Reshaping an antibody Fv against an archaeal MarR regulator

The binder covered a largely polar surface on a MarR family transcriptional regulator from a Thermoprotei archaeon, running across helices and onto a neighbouring strand and loop. All structures here were computed, and every effect on binding is a prediction rather than a measurement.

Target sequence: MGCNIDEHAVITLLHSLAAISPSKARSIHELASYLKCKIEDIKGILNRLHEEGYVDKVDNKFFLATKGWLKVLMYYT

Starting Fv: VH: EVQLVESGGGLVQPGGSLRLSCAASGFAFSSVFMSWVRQAPGKGLEWVATISLKGRYTYYLDSVKGRFTISRDSSKNTLYLQMNSLRAEDTAVYYCAPDDSAPLRYWGQGTLVTVSS VL: DIQMTQSPSSLSASVGDRVTITCKASQNIETDVAWYQQKPGKAPKTLIYLASKLLTGVPSRFSGSGSGTDFTLTISSLQPEDFATYFCLQDNSNLYTFGQGTKVEIK

In silico complex, binder last:
């Protein structure tokens, strides 16, 4: 049973964890645990989201940037 | 088959400049972080710099900040290191390596940079 | 910066011996450790990532363990081709740090 997640799932998780500031950033280990996925499965997704500006990074911890937070609002409107 | 070929090393005087290149093939170049790692003769490994997927973010060893610039060209599958204001302590073999699930997963053979009067 | 301290700096061992190399991180780095093997005049070769995951093609006599600050590379039965220098690396930070290396020599 493989990990079937995409950018939408990762952005939605960060939002649900209130990971929207550096002080509430979550490590890739925590995110993998919540998603029940291997780190290998989500690292590429996080790196793409970071490069595209949807998430920001403090060391090895991730939180939603403004662009990411606004994208979540579009999912639920 | 993964291939990483570093080039551009040579002998240079202190204060001089060199530009290193790393030609990559056999993997999705635009999908990985790329790093430079150096090794002074008879010494251990020292990380130098890392660049993100499209170069939006760069990270440097403190002692090379402001002197070295990492860059990449995805259309040529090539990683670069511009080295300015070279010092004797920069003498080393320079390796390039991709960063994916495993940091520094594959290594090239390296290119020697010698900084000497 | 996160410091990685390897021990021992060198060791002598015989073929068939069990060899243990340790790295200690200056702070908690979860499992963000990789191990590399380097033979003289050659580029390093990646053995292990995420403290314990073997890369494809690495012999099963190599194993890694640890979390937090203390990490171990073990070679269960040393072979002639395993005489080399071994390095640990942390990638918990954007600023990667290697241990100083452990040279494994024939006794």
């Amino acid at each position: 049973m493989g990990c079937n997640i995409d950018e939408h799932a990762v952005i939605t998780l960060l939002h649900s964890l209130a990971a929207i500031s550096p002080s509430k950033a979550r490590s890739i280990h925590e995110l993998a645990s919540y998603l029940k996925c291997k780190i290998e499965d989500i690292k590429g997704i996080l790196n793409r989201l970071h490069e595209e500006g949807y998430v920001d990074k403090v060391d090895n911890k991730f939180f939603l940037a403004t662009k990411g937070w606004l994208k979540v609002l579009m999912y639920y409107t | 088959e993964v291939q990483l070929v570093e080039s551009g090393g040579g002998l240079v005087q202190p204060g001089g400049s060199l530009r290193l290149s790393c030609a990559a093939s056999g993997f999705a170049f635009s999908s990985v972080f790329m790093s430079w790692v150096r090794q002074a003769p008879g010494k251990g490994l020292e990380w130098v710099a890392t660049i993100s997927l499209k170069g939006r973010y760069t990270y440097y060893l403190d002692s090379v900040k402001g002197r070295f610039t990492i860059s990449r060209d995805s259309s040529k599958n090539t990683l670069y290191l511009q080295m300015n204001s070279l010092r004797a302590e920069d003498t080393a073999v320079y390796y390039c390596a991709p960063d994916d699930s495993a940091p520094l997963r594959y290594w090239g053979q390296g290119t020697l940079v010698t900084v000497s009067s | 910066d996160i410091q990685m301290t390897q021990s021992p700096s060198s060791l002598s061992a015989s073929v068939g011996d069990r060899v243990t190399i340790t790295c200690k991180a200056s702070q908690n780095i979860e499992t963000d450790v990789a191990w590399y093997q380097q033979k003289p005049g050659k580029a390093p070769k990646t053995l292990i990532y995420l403290a314990s995951k073997l890369l494809t093609g690495v012999p099963s006599r190599f194993s890694g363990s640890g979390s937090g600050t203390d990490f171990t590379l073990t070679i269960s039965s040393l072979q002639p081709e395993d005489f080399a220098t071994y390095f640990c690396l942390q990638d918990n930070s954007n600023l990667y740090t290697f241990g100083q290396g452990t040279k494994v020599e024939i006794k």

Residues are numbered sequentially along each chain, not by an antibody convention. At the start, heavy-chain CDR-H2 surrounded the target's helical E51, with S52 and the backbone of residues 53 to 56 hydrogen-bonding to it. Heavy-chain CDR-H3 reached the target's E40 and K43. The light chain met the target's S27, H29 and N60 through CDR-L1, I39 and E40 around CDR-L2, and K57 through CDR-L3. Each variant was built on the best design so far, called the template, and compared with it.

1. Heavy-chain Y57W + light-chain Y49T had a strongly negative predicted effect. Heavy-chain Y57, in CDR-H2, had rested against the target's H50, while light-chain Y49, a framework residue, had hydrogen-bonded to the target's E40. The variant had no reliable pose, so its new contacts could not be read. Threonine may have been too short to reach E40, or tryptophan too bulky beside H50.

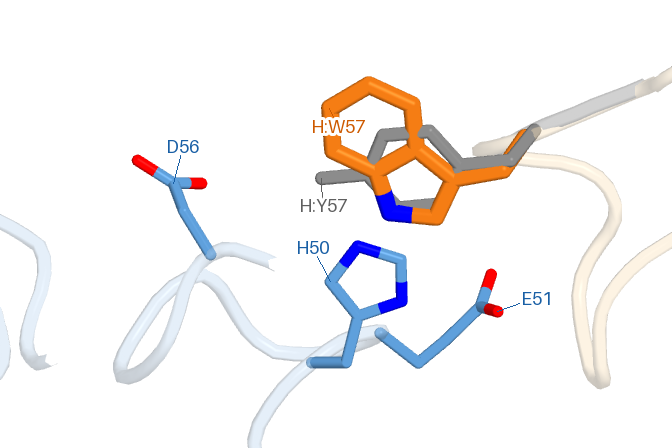
Heavy-chain Y57W near the target's H50, E51 and D56, with the old side chain in gray, the new one in orange and target residues in blue. In every panel, a dashed line is a polar contact in that particular model; some don't hold up in repeat predictions, and the text doesn't count them.

2. For heavy-chain S101H + light-chain E30M + N92T, the predicted effect was sharply negative. Heavy-chain S101 had lain against the target's E40. Light-chain E30 had hydrogen-bonded to the target's S27 and leaned on H29, and light-chain N92 had grazed D59 and N60. No dependable complex emerged. Methionine gave up the carboxylate that had engaged S27, a plausible cost, though the histidine or threonine could also have been responsible.

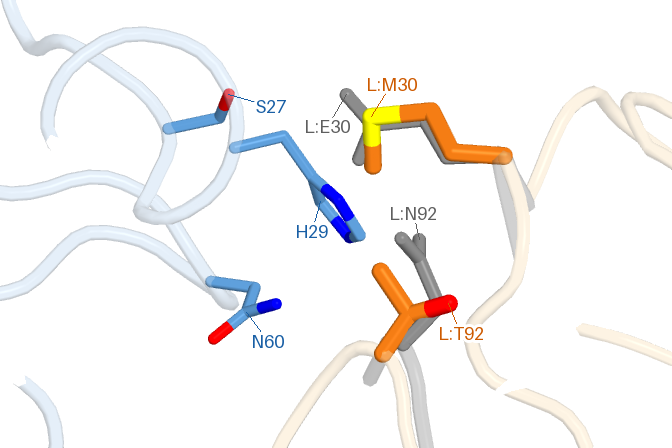
Light-chain E30M + N92T, laid onto the template's pose, with the target's S27, H29 and N60.

3. Heavy-chain Y57A + light-chain D32E gave a large negative predicted effect, and the Fv could not be placed with confidence. Alanine removed the ring that had covered the target's H50. Light-chain D32, in CDR-L1, had hydrogen-bonded to the target's H29 and N60. Glutamate kept its charge but added a methylene, which may have pushed the carboxylate past those partners.

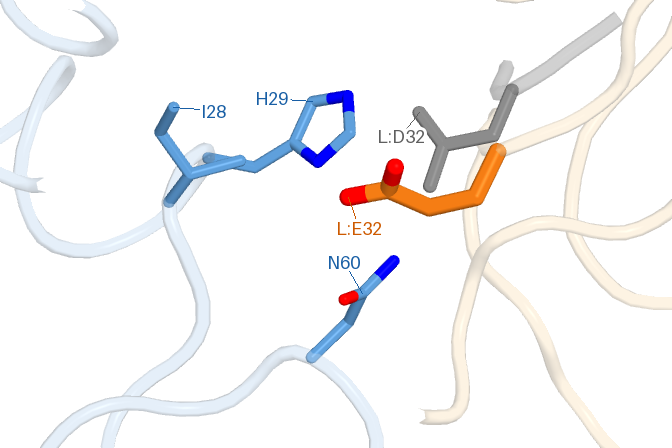
Light-chain D32E with the target's I28, H29 and N60.

4. With heavy-chain L53Y + G55N + light-chain L50I, the predicted effect was heavily negative. Heavy-chain L53 had nestled against the target's N47, R48 and E51, and its backbone, like that of heavy-chain G55, had bonded to E51. Light-chain L50 had touched the target's I39. The new pose was too uncertain to interpret, but adding a ring and replacing a flexible glycine could have distorted the loop around E51.

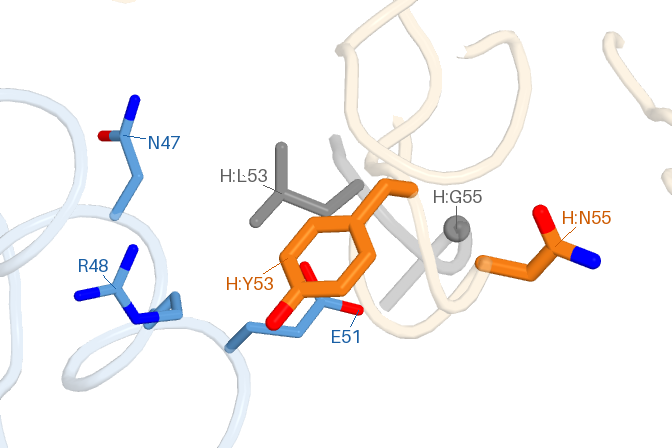
Heavy-chain L53Y + G55N with the target's N47, R48 and E51.

5. The predicted effect of heavy-chain L53H + light-chain Y49K + N94E was also strongly negative. Light-chain Y49 had bonded to the target's E40 and light-chain N94 to its K57, so both replacements offered a complementary charge. Even so, no trustworthy pose formed. Either the charges were poorly placed, or they could not offset a polar ring where heavy-chain L53 had fitted against the helix.

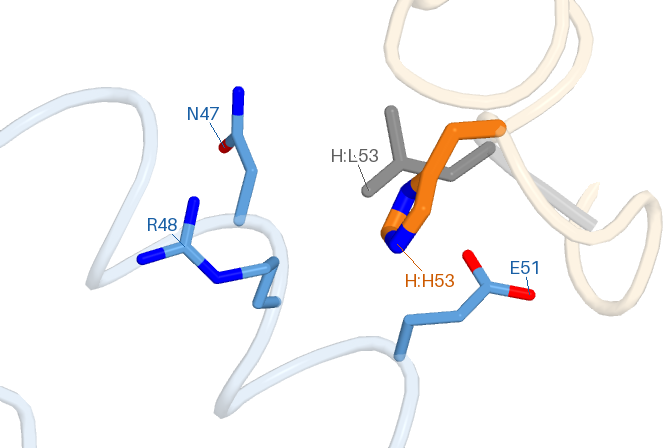
Heavy-chain L53H, overlaid on the template's pose, with the target's N47, R48 and E51.

6. Heavy-chain Y57H + light-chain Y96W had a positive predicted effect and became the template. The heavy-chain tyrosine had only leaned on the target's H50. Histidine kept that contact and added hydrogen bonds to H50, including its backbone, suggesting that a compact ring with polar nitrogens suited the spot. Light-chain position 96 had no lasting target contact before or after. Nearby in CDR-L3, however, S93 settled against the target's D59 and the backbone of N94 bonded to it. The tryptophan may have helped indirectly, so neither change could claim the gain alone.

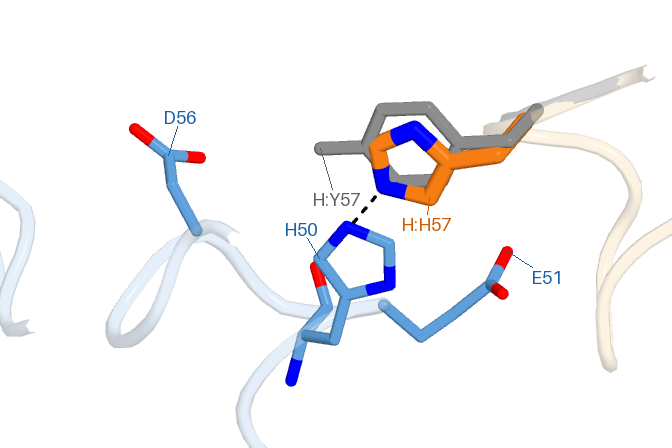
Heavy-chain Y57H with the target's H50, E51 and D56.

7. Heavy-chain L53I + light-chain Y49H + N92K produced a steeply negative predicted effect. The isoleucine kept leucine's contacts, and the lysine kept the backbone bond that light-chain N92 now made with the target's N60. The shorter histidine, though, only brushed the target's E40, losing tyrosine's hydrogen bond. Elsewhere, heavy-chain H57 lost a bond to the target's H50 as heavy-chain Y59 gained one. Light-chain E30 lost its bond to the target's S27, and light-chain D32 its packing against H29. The interface seemed to have loosened well beyond the changed positions.

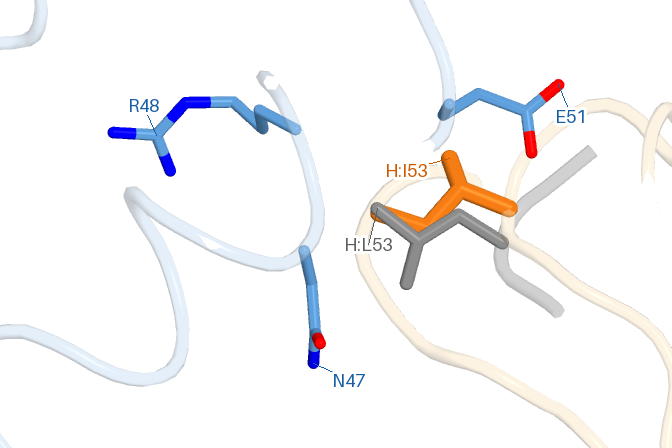
Heavy-chain L53I with the target's N47, R48 and E51.

8. The predicted effect was far into the negative for heavy-chain S52L + D100Y, which yielded no credible pose. Heavy-chain S52 had hydrogen-bonded to the target's E51, and leucine put a larger, nonpolar group in place of that hydroxyl. Heavy-chain D100 only skimmed the target's K43 in this template. Losing the serine seemed the simpler explanation, although tyrosine might have disturbed CDR-H3.

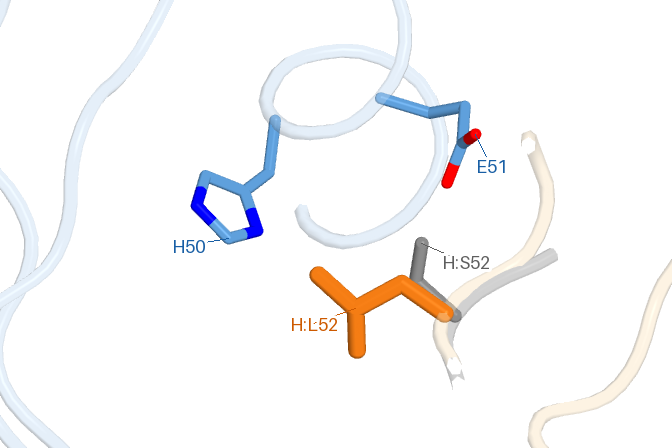
Heavy-chain S52L, superimposed on the template's pose, with the target's H50 and E51.

9. For heavy-chain S101T + light-chain N94D, the predicted effect was positive, and both changes were carried forward. Threonine lay against the target's E40 as serine had. Light-chain D94 kept asparagine's backbone bond to the target's D59, added packing and a bond to the D59 backbone, and formed a salt bridge with the target's K57. These gains may have outweighed the repulsion from sitting near the acidic D59, though the threonine's share was not isolated.

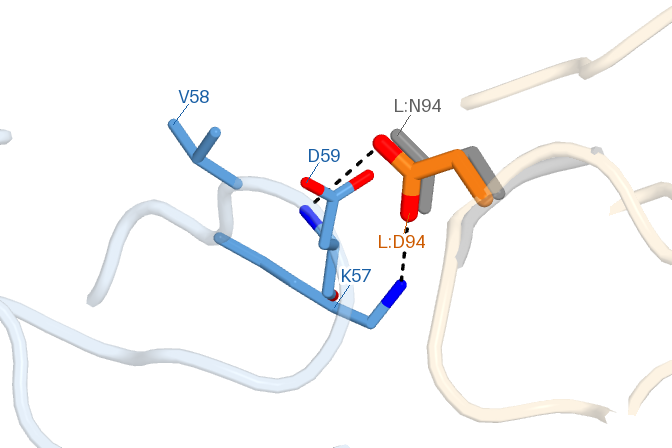
Light-chain N94D with the target's K57, V58 and D59.

10. Heavy-chain G55D + Y59S + light-chain S93G had a markedly negative predicted effect and left the pose unresolved. The backbone of heavy-chain G55 had bonded to the target's E51, so aspartate brought a like charge near that glutamate and restricted the loop. The other changes removed heavy-chain Y59's faint contact with the target's H50 and K57, and the side chain of light-chain S93, which had rested on D59. Any of these could have contributed.

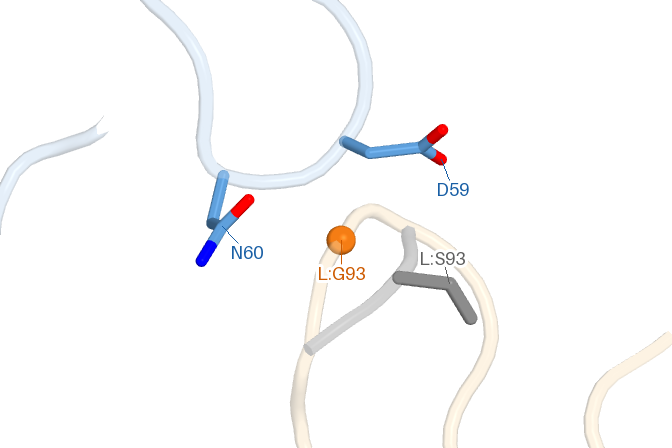
Light-chain S93G, placed on the template's pose, with the target's D59 and N60.

11. A large negative predicted effect followed heavy-chain L53F + light-chain Y49G, with no convincing placement of the Fv. Glycine removed the side chain that had bonded to the target's E40. Phenylalanine, like tyrosine and histidine before it, may have fitted poorly against the target's N47, R48 and E51. Variant 7 had at least retained a pose with isoleucine there, consistent with a preference for an aliphatic shape.

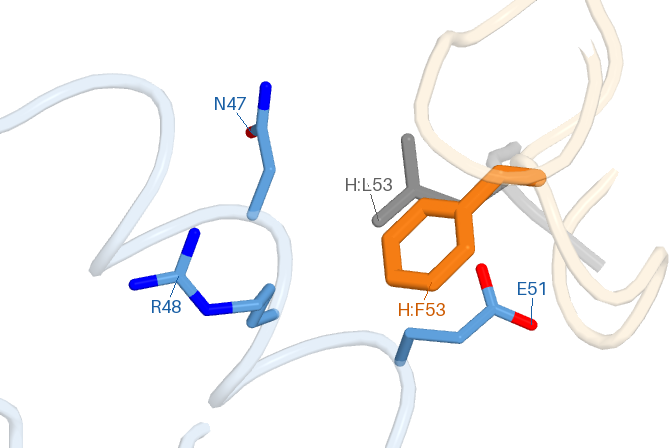
Heavy-chain L53F with the target's N47, R48 and E51.

12. Heavy-chain H57K + light-chain N92H was strongly negative in its predicted effect. Lysine still lay against the target's H50 but made none of histidine's hydrogen bonds. Light-chain H92 lost the backbone bond to the target's N60, light-chain D32 also let go of N60, and light-chain D94 no longer pressed against D59. Heavy-chain R56 gained bonds to the backbone of the target's H50 and V55 and a salt bridge with D56, but these apparently did not compensate.

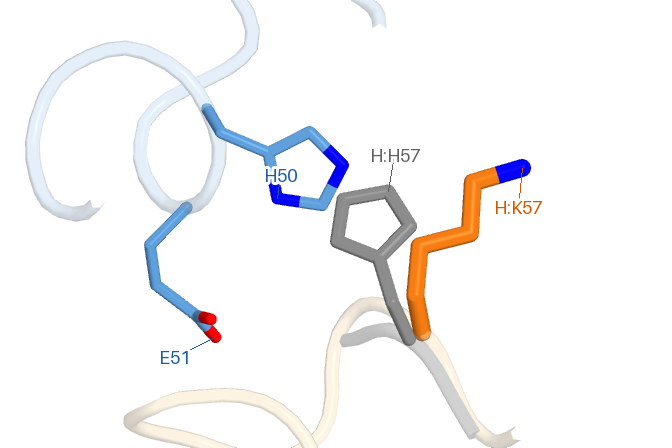
Heavy-chain H57K with the target's H50 and E51.

13. Light-chain D32S + N92Q + D94N had a deeply negative predicted effect, and no pose could be trusted. In the template, these positions had bonded to the target's H29 and N60, to N60, and to K57 and D59, respectively. Asparagine at 94 could not form a salt bridge, but earlier templates had held a pose with it. That pointed toward the shortened, uncharged serine or the longer glutamine as a further cause.

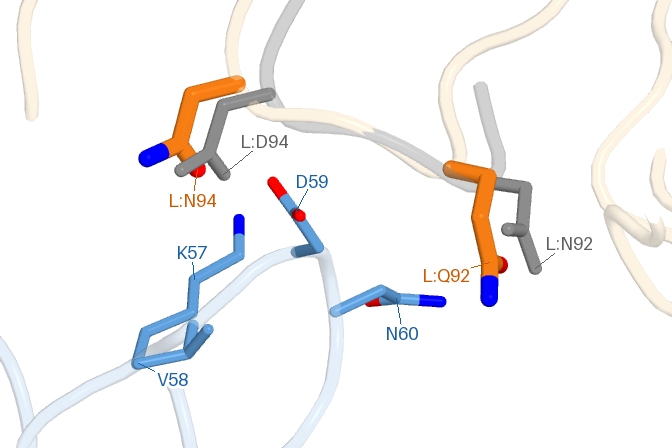
Light-chain D94N + N92Q with the target's K57, V58, D59 and N60.

14. With light-chain E30P + T31Y, the predicted effect was negative by a wide margin. Proline still touched the target's H29 but lost glutamate's bond to S27. Tyrosine, replacing a threonine that had scarcely reached H29, hydrogen-bonded to it and lay against both H29 and I39. The contacts alone did not explain so large a drop, though the missing carboxylate or a proline-constrained CDR-L1 may have mattered.

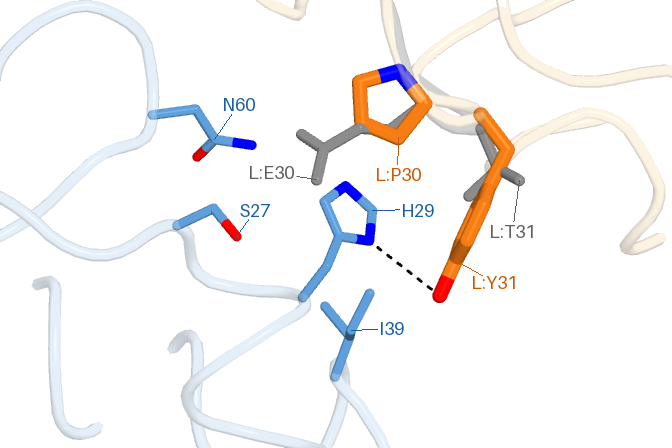
Light-chain E30P + T31Y with the target's S27, H29, I39 and N60.

15. The predicted effect of light-chain E30I + D32E + S93R was severely negative, with no well-defined complex. Isoleucine could not replace glutamate's bond to the target's S27, and the acid that had engaged H29 and N60 was lengthened as in variant 3. Arginine might have paired with the target's D59, but it was much bulkier than the serine that had sat there.

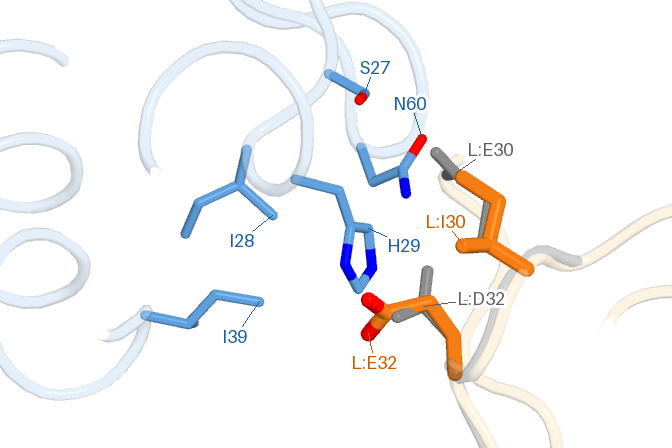
Light-chain D32E + E30I, laid over the template's pose, with the target's S27, I28, H29, I39 and N60.

16. Heavy-chain S31K + F33E + light-chain S93A had a positive predicted effect and became the template. In CDR-H1, position 31 had no persistent target contact either way, and E33 only grazed the target's N47, where phenylalanine had packed. Light-chain A93 likewise only skimmed the target's D59 and N60. The bonds around N60 rearranged: the light-chain D91 and N92 backbones bonded to it, replacing the D32 bond and N92's earlier backbone-to-backbone pairing. Light-chain D94 lost its salt bridge with the target's K57. A reseated CDR-L3 may have helped, but the contacts did not clearly account for the gain.

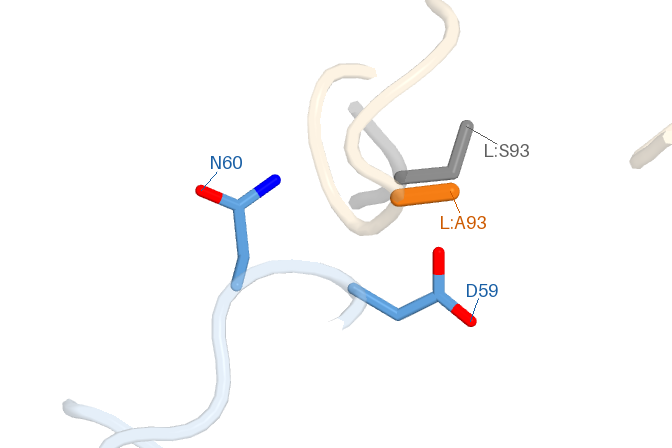
Light-chain S93A with the target's D59 and N60.

Variant 16 was the best design overall, with a confidently modelled interface and a large positive predicted effect relative to the start. It carried heavy-chain S31K + F33E + Y57H + S101T and light-chain S93A + N94D + Y96W.

Final Fv: VH: EVQLVESGGGLVQPGGSLRLSCAASGFAFSKVEMSWVRQAPGKGLEWVATISLKGRHTYYLDSVKGRFTISRDSSKNTLYLQMNSLRAEDTAVYYCAPDDTAPLRYWGQGTLVTVSS VL: DIQMTQSPSSLSASVGDRVTITCKASQNIETDVAWYQQKPGKAPKTLIYLASKLLTGVPSRFSGSGSGTDFTLTISSLQPEDFATYFCLQDNADLWTFGQGTKVEIK

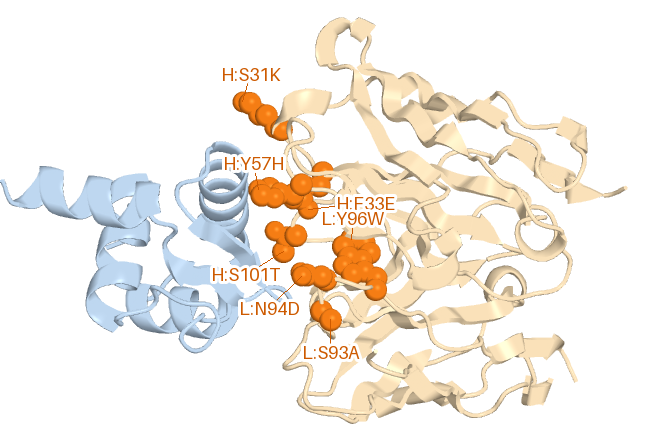
The whole final complex, with the target in pale blue, the binder in pale orange and side chains that differ from the start as orange spheres.

Because changes always came in groups, the preferences at single positions remained inferences. Around the target's E51, the predictions favored an intact heavy-chain CDR-H2, with a small hydroxyl at 52, leucine at 53 and glycine at 55, its backbone bonding to the glutamate. At the target's H50 they favored heavy-chain H57, which both packed and hydrogen-bonded. The target's I39 and E40 were best served by light-chain Y49 as a hydrogen-bond donor, L50 for packing and K53 for a salt bridge, alongside a small residue such as heavy-chain T101. The target's S27 and H29 suited the light-chain acids E30 and D32. Along the target's D59 and N60, the predictions favored light-chain N92, a small side chain such as alanine at 93 and aspartate at 94, with bonds largely involving backbone and no need for the K57 salt bridge. They argued against rings at heavy-chain 53, bulk or negative charge beside the target's E51, replacing light-chain Y49, E30 or D32, and giving up established hydrogen bonds for new contacts elsewhere.